The surface covered by this nanobody was a stretch of β-sheet, with a neighbouring helix and loop, on a DUF2007 domain-containing protein from an Acidobacteriota bacterium. It offered a mixture of charged side chains and exposed hydrophobic ones. Every structure and binding effect described here came from computational prediction, and none was measured.

The target sequence: MAKVDIEAFWGKEVTRVYIAGKLGEAKQVESTLTENGIDYAVEVEPFVTLILGILPSEYAGAGFYVLSEQAALARSILLAAGFTAGIEVDCHG

The starting nanobody: QVQLVESGGGSVQAGGSLRLSCAASGVSGSIQRMGWFRQAPGKQREFVAAIKWFTGNTYYADSVKGRFTITRDNAKNTMYLQMDSLKPEDTAVYYCNARILDLGNRLKDYWGQGTQVTVSS

Co-folded model of the target and the binder:
Amino acid sequence: MAKVDIEAFWGKEVTRVYIAGKLGEAKQVESTLTENGIDYAVEVEPFVTLILGILPSEYAGAGFYVLSEQAALARSILLAAGFTAGIEVDCHG
Amino acid sequence: QVQLVESGGGSVQAGGSLRLSCAASGVSGSIQRMGWFRQAPGKQREFVAAIKWFTGNTYYADSVKGRFTITRDNAKNTMYLQMDSLKPEDTAVYYCNARILDLGNRLKDYWGQGTQVTVSS
Repeated sequence: MAKVDIEAFWGKEVTRVYIAGKLGEAKQVESTLTENGIDYAVEVEPFVTLILGILPSEYAGAGFYVLSEQAALARSILLAAGFTAGIEVDCHG
Repeated sequence: QVQLVESGGGSVQAGGSLRLSCAASGVSGSIQRMGWFRQAPGKQREFVAAIKWFTGNTYYADSVKGRFTITRDNAKNTMYLQMDSLKPEDTAVYYCNARILDLGNRLKDYWGQGTQVTVSS
């Protein structure tokens, strides 16, 4: 199983684990999660980045959601594949 | 504490109109989606309409397409459901739902208490 509509996770806790700012990055993240058997949902979302390291700018990005029980695994898979720029830490606080 | 407060329900004759509102308060994260569900006596709760908060994209159950319109006011964290050409089959308790991403990146569902809509023949 691979890409699902976020409504397929209805009634379950989900966590956003990655935000991709570019289409090519998003497609690579999709392929990586699919190849590793992680079901995920993608939603278009605002995200803020720093241009020139100092100027906040808001863009539309692809937010990747997985079941919360798989969030740590999904992050590990993405990090191992070299996806670091959009990684979302699962911290309470 | 997230709270969803519905208003605008009531009784109307078939062919009439009602406008529902749902205001979200206590939101510390970001709203991802808001929507309306309804439940008639003896039936399961069913999807009516939803709006994705960032994009404004709307989604409707087939049974209400062309008759109901969902809109939002981002500044007030409020969504609306304009219900036109109402039918007795639309009689139900209408529930506001919000999916909100918390500061820990967990997506959580919140529900209102419901508002009764009654459509008479």

Residues are numbered sequentially along each chain, without an antibody numbering scheme. Each step made one or more replacements in the template, meaning the best design so far.

We began with Y59I in the binder's CDR2, and N105D and D109E in CDR3. Y59 had no steady contact, N105 hydrogen-bonded to the target's R16 and V89 and leaned on E88, and D109 lay against target W10. The variant ranked higher and became the template. D105 kept the backbone hydrogen bond to R16 and added a salt bridge, while I59 and E109 made no lasting contact. Pairing an acid with that arginine plausibly helped, although the replacements were not separated.

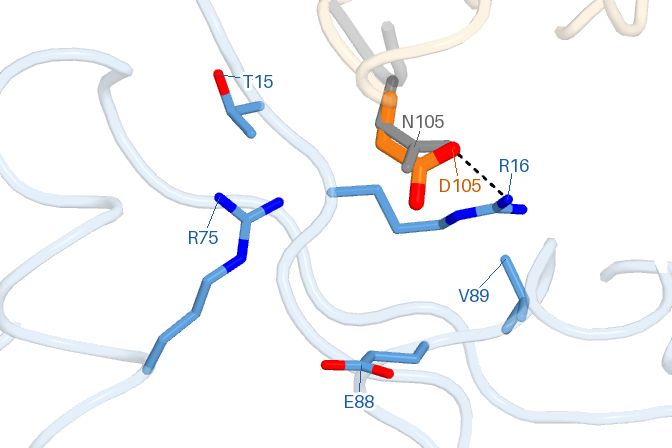
N105D beside target R16, E88 and V89, with the old side chain gray, the new one orange and target residues blue. Here and below, any dashes link polar atoms that lie close in one sampled model; the text counts only contacts that most of the models share.

Next came K52S and F54Y in CDR2, with K108N in CDR3. K52 formed a salt bridge with target E43, F54 rested on target V44, E45, P46, E58 and A60, and K108 had no regular partner. The ranking was essentially unchanged, so the template stayed. S52 hydrogen-bonded to E43, Y54 covered much the same patch, and N108 remained free. Binder R33 also picked up a salt bridge to E43, perhaps compensating for the lysine.

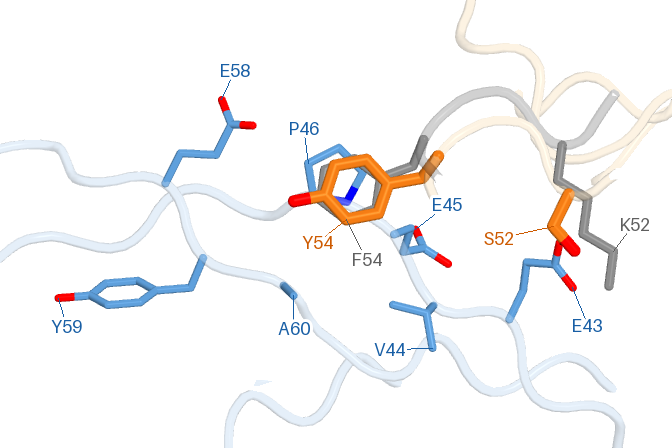
K52S and F54Y near target E43, V44, E45 and P46.

S28T added a methyl group to a CDR1 residue that had no steady hold on the target. The predicted effect was neutral, and it was not kept. Threonine stayed clear of the target too, presumably leaving the methyl nothing to contribute.

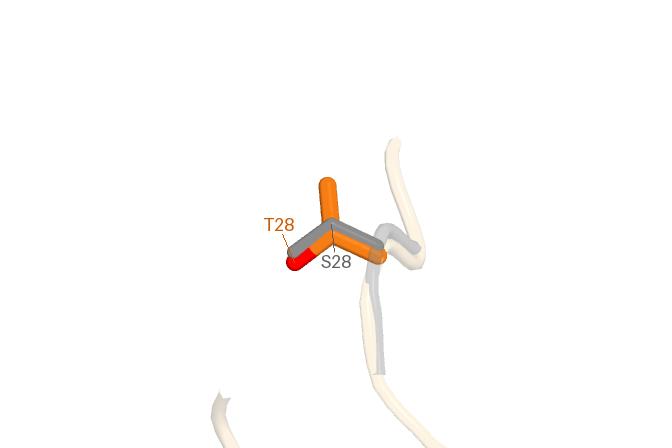
S28T, with no target residue close enough to draw.

F54Y was then tried alone, on the ring that lay across the target's V44 to P46 strand. This design ranked level with the template, which was retained. Tyrosine kept the phenylalanine's contacts except E58, suggesting that the ring did the work and the hydroxyl added little.

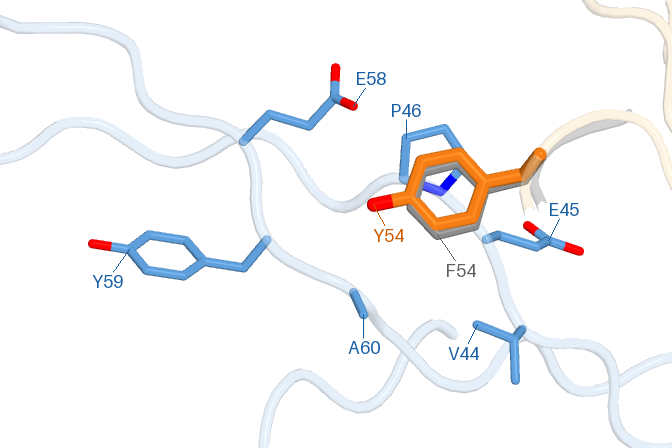
F54Y against target V44, E45, P46, E58 and A60.

The following step combined S28T, K52S and F54Y, changing the free serine, the lysine paired with target E43 and the ring beside it. It ranked far worse and was dropped. No reliable binding arrangement emerged. Each replacement had been tolerated earlier, and the contacts did not explain this result.

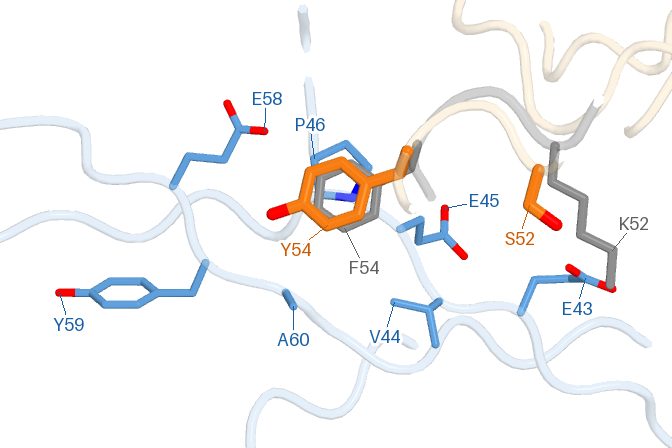
K52S and F54Y with target E43 to P46 and A60.

L103G, K108N and E109Y altered CDR3 positions that all lacked a steady target contact. The modelled interaction got much weaker, and the template stood. The nanobody could not be placed with confidence. Glycine might have loosened the loop, or tyrosine crowded its base, but neither idea was tested alone.

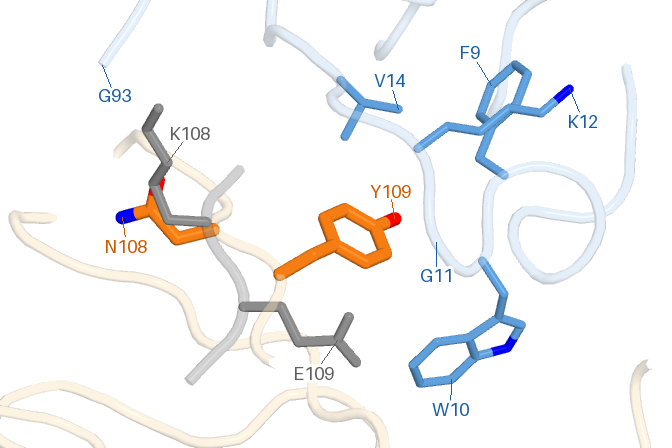
E109Y and K108N near target F9, W10, G11 and K12.

We then came to Q32R in CDR1, together with F54Y and K108N. Q32 only grazed target E43, E45 and Y65, F54 sat on the V44 to P46 strand, and K108 was free. The predicted effect was positive, and all of these were carried forward. R32 formed a salt bridge with E45 and a hydrogen bond to Y65, despite lying near the target's positive R16. Y54 stayed on its strand, and binder R33 took over the E43 salt bridge from K52. Since the other replacements had looked neutral before, arginine was the likeliest contributor.

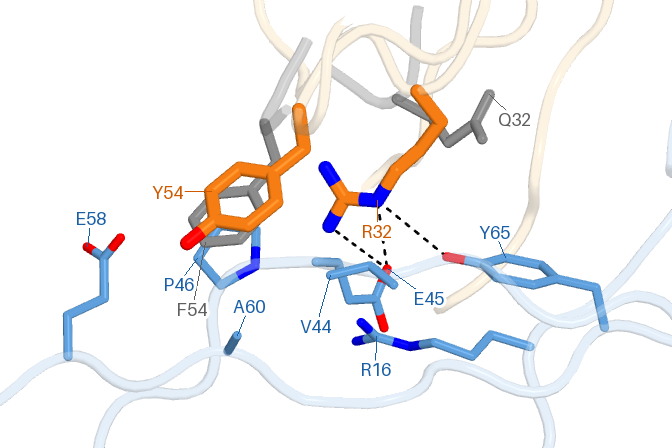
Q32R and F54Y among target R16, V44, E45, P46 and Y65.

On this template, R32N, D105N and E109M each removed a charge. R32 had paired with target E45 and D105 with R16, while E109 now touched W10 and hydrogen-bonded to the backbone of G11. The variant ranked much lower and was set aside. Its position on the target was uncertain. Giving up salt bridges in both CDR1 and CDR3 was a reasonable suspect, though the methionine could also have mattered.

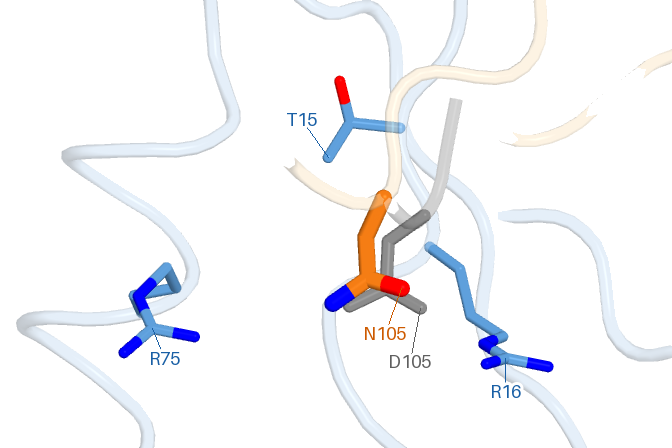
D105N beside target T15, R16 and R75.

Y54R, L101K and L107I came next. Y54 covered target V44 to P46, and L101 leaned on R16. L107 nestled among target I6, V14 and Y65, hydrogen-bonding backbone to backbone with V14. The set was predicted to destabilize the complex severely and was discarded. There was no dependable model of the contacts. Lysine would have put a positive charge beside R16, and isoleucine, branched near its backbone, might have fitted the leucine's site poorly.

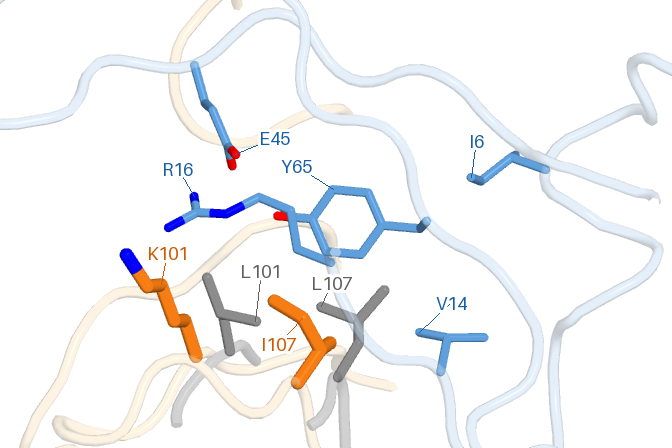
L107I and L101K near target I6, V14, R16 and Y65.

L101I, L107T and E109T changed the same leucines, on target R16 and in the I6, V14 and Y65 cluster, along with the glutamate at W10 and G11. Here the predicted effect was strongly negative, leaving the template in place. The prediction found no convincing way to dock. Threonine at 107 would have offered less hydrophobic surface, though its share of the loss was unknown.

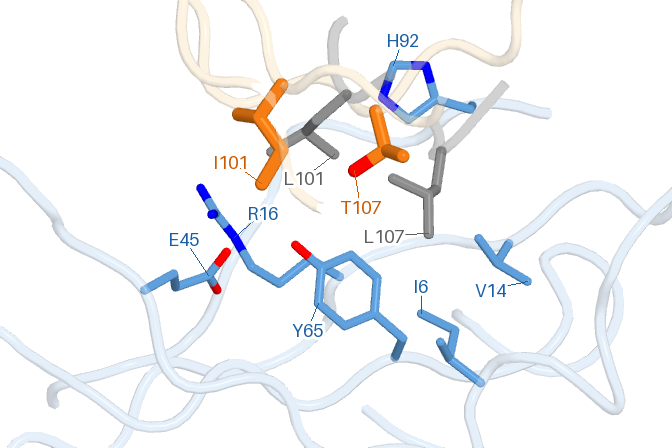
L107T and L101I with target I6, V14, R16 and Y65.

Another step made R32A, Y54F and D105N, at the residues touching target E45 and Y65, the V44 to P46 strand, and R16, respectively. It ranked lower and was not adopted. A32 lost touch with the target, whereas F54 kept the strand and reached A60. N105 hydrogen-bonded to R16, E88 and V89. Those bonds apparently did not make up for the missing salt bridges.

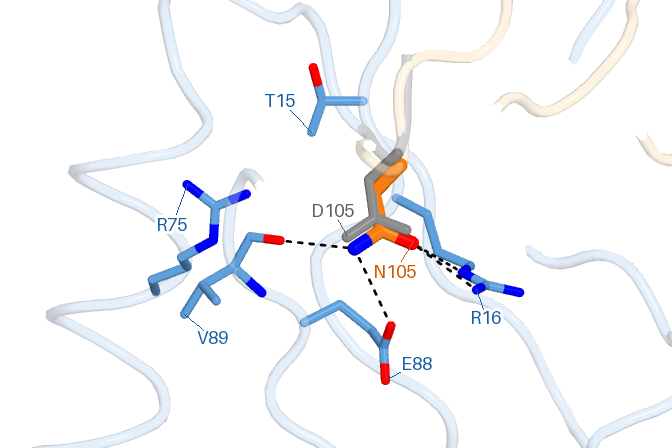
D105N among target R16, E88 and V89.

Y54F and D105N were also combined with L107M, so the ring on target V44 to P46 and the partner of R16 changed alongside the leucine against I6, V14 and Y65. This ranked far worse, and nothing was kept. No trustworthy complex was obtained. Because F54 and N105 had coexisted in well-defined complexes, suspicion fell on the more flexible methionine, without proof.

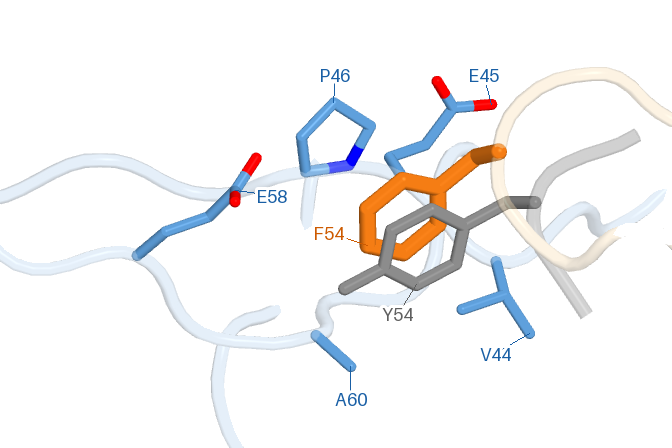
Y54F over target V44, E45, P46 and A60.

R32F, on its own, exchanged the arginine bonded to target E45 and Y65 for an aromatic ring. The modelled interaction got weaker, so arginine stayed. F32 settled against target I6, E43 and Y65 but could form neither polar bond. Binder R33 also lost contacts with I6, E7 and E43, while K52 regained its salt bridge. Hydrophobic packing seemed a poor substitute for charge pairing here.

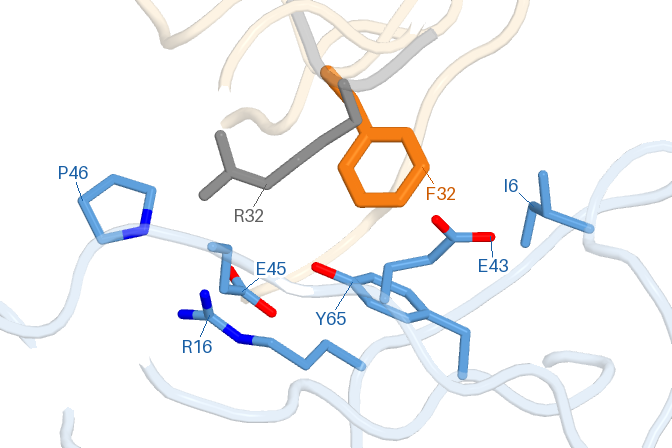
R32F amid target I6, E43, E45 and Y65.

R32N, Y54F and E109L then altered the partner of target E45, the ring on V44 to P46, and the glutamate at W10 and G11. The design ranked much lower and was passed over. Its binding geometry was unresolved. The result fitted a preference for arginine at 32, although leucine would also have removed the side-chain hydrogen bonding available at 109.

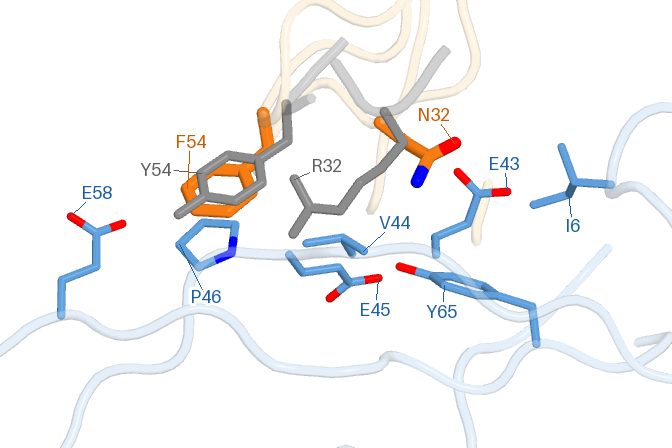
Y54F and R32N near target E43, V44, E45, P46 and Y65.

K52S was next made alone, at a lysine that by now only brushed target E43. It was predicted to stabilize the complex greatly and became the template. S52 hydrogen-bonded to E43, and binder I59 came to rest on target D5. With R33 already pairing with E43, a short neutral donor probably fitted better than another long cation. The earlier, neutral combination of K52S, F54Y and K108N differed from this design only in having Q32, so serine's value seemed to depend on R32.

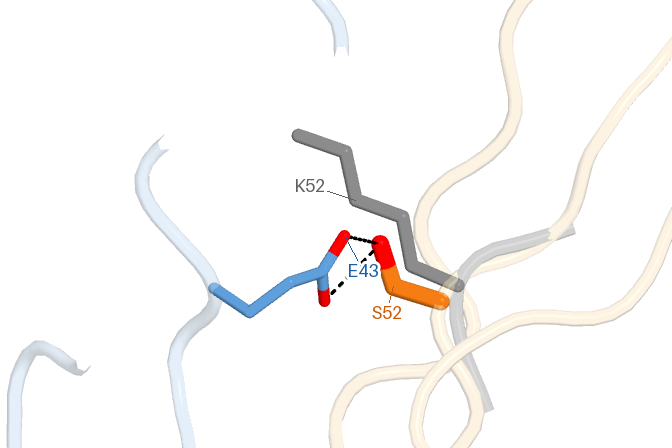
K52S beside target E43.

R99P changed a CDR3 arginine that hydrogen-bonded to the backbone of target F9 and K12 and lay against V14. The modelled interaction got far weaker, and arginine was retained. The binder had no well-defined placement. Proline cannot donate those hydrogen bonds, and its ring may also have distorted the start of CDR3.

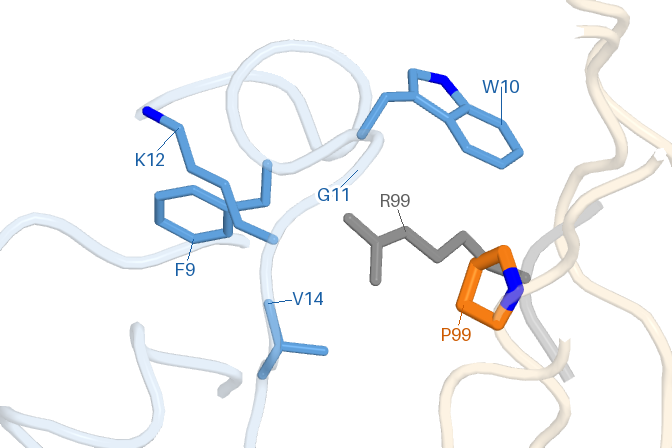
R99P near target F9, W10, G11, K12 and V14.

R33N, I59L and R99L involved the arginine bridging target E7 and E43, the isoleucine on D5, and the arginine holding the F9 to K12 loop. This combination ranked far worse and was not taken up. No credible arrangement was predicted. Losing both arginines probably removed important polar anchors, but their separate effects could not be told apart.

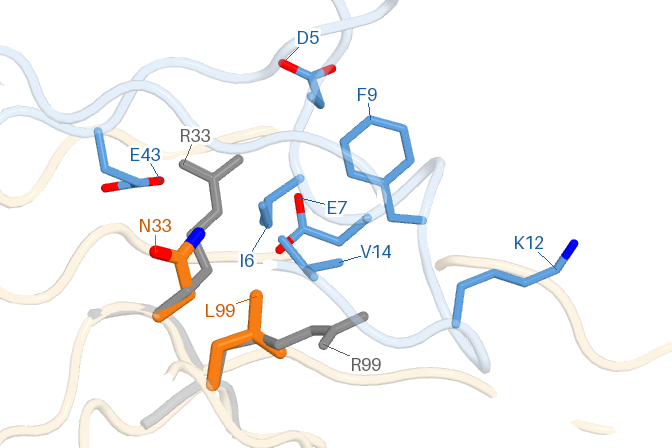
R33N and R99L, overlaid on the template's pose, near target E7, F9, K12, V14 and E43.

The best design overall carried Q32R, K52S, F54Y, Y59I, N105D, K108N and D109E. It ranked far better than the start, with a confidently predicted interface.

Its sequence: QVQLVESGGGSVQAGGSLRLSCAASGVSGSIRRMGWFRQAPGKQREFVAAISWYTGNTIYADSVKGRFTITRDNAKNTMYLQMDSLKPEDTAVYYCNARILDLGDRLNEYWGQGTQVTVSS

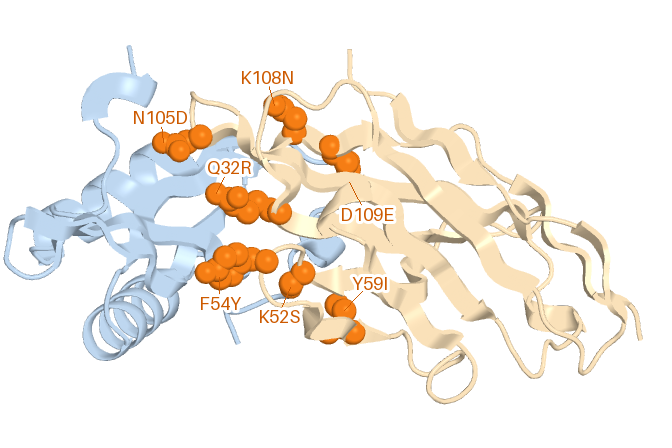
The final complex, with the target pale blue, the binder pale orange and side chains that differ from the start as orange spheres.

For this target, the predictions favored complementary charges around a hydrophobic centre. On the binder, that meant arginine at 32 for target E45 and Y65, arginine at 33 for E7 and E43, and, alongside them, a small serine at 52 for E43. Arginine at 99 held the backbone of the target's F9 to K12 loop, and aspartate at 105 met R16. The best support was for 32, 52 and 99, each changed alone.

The favored designs also kept an aromatic ring at 54 over target V44 to P46, leucine at 101 against R16, and leucine at 107 among I6, V14 and Y65. Binder F37, R45, E109 and W111 surrounded target W10. The predictions argued against uncharged residues at 32, proline at 99 and, less conclusively, departures from leucine at 107 or stripping several polar anchors together. They also cautioned against assuming that a replacement would behave the same way in every template.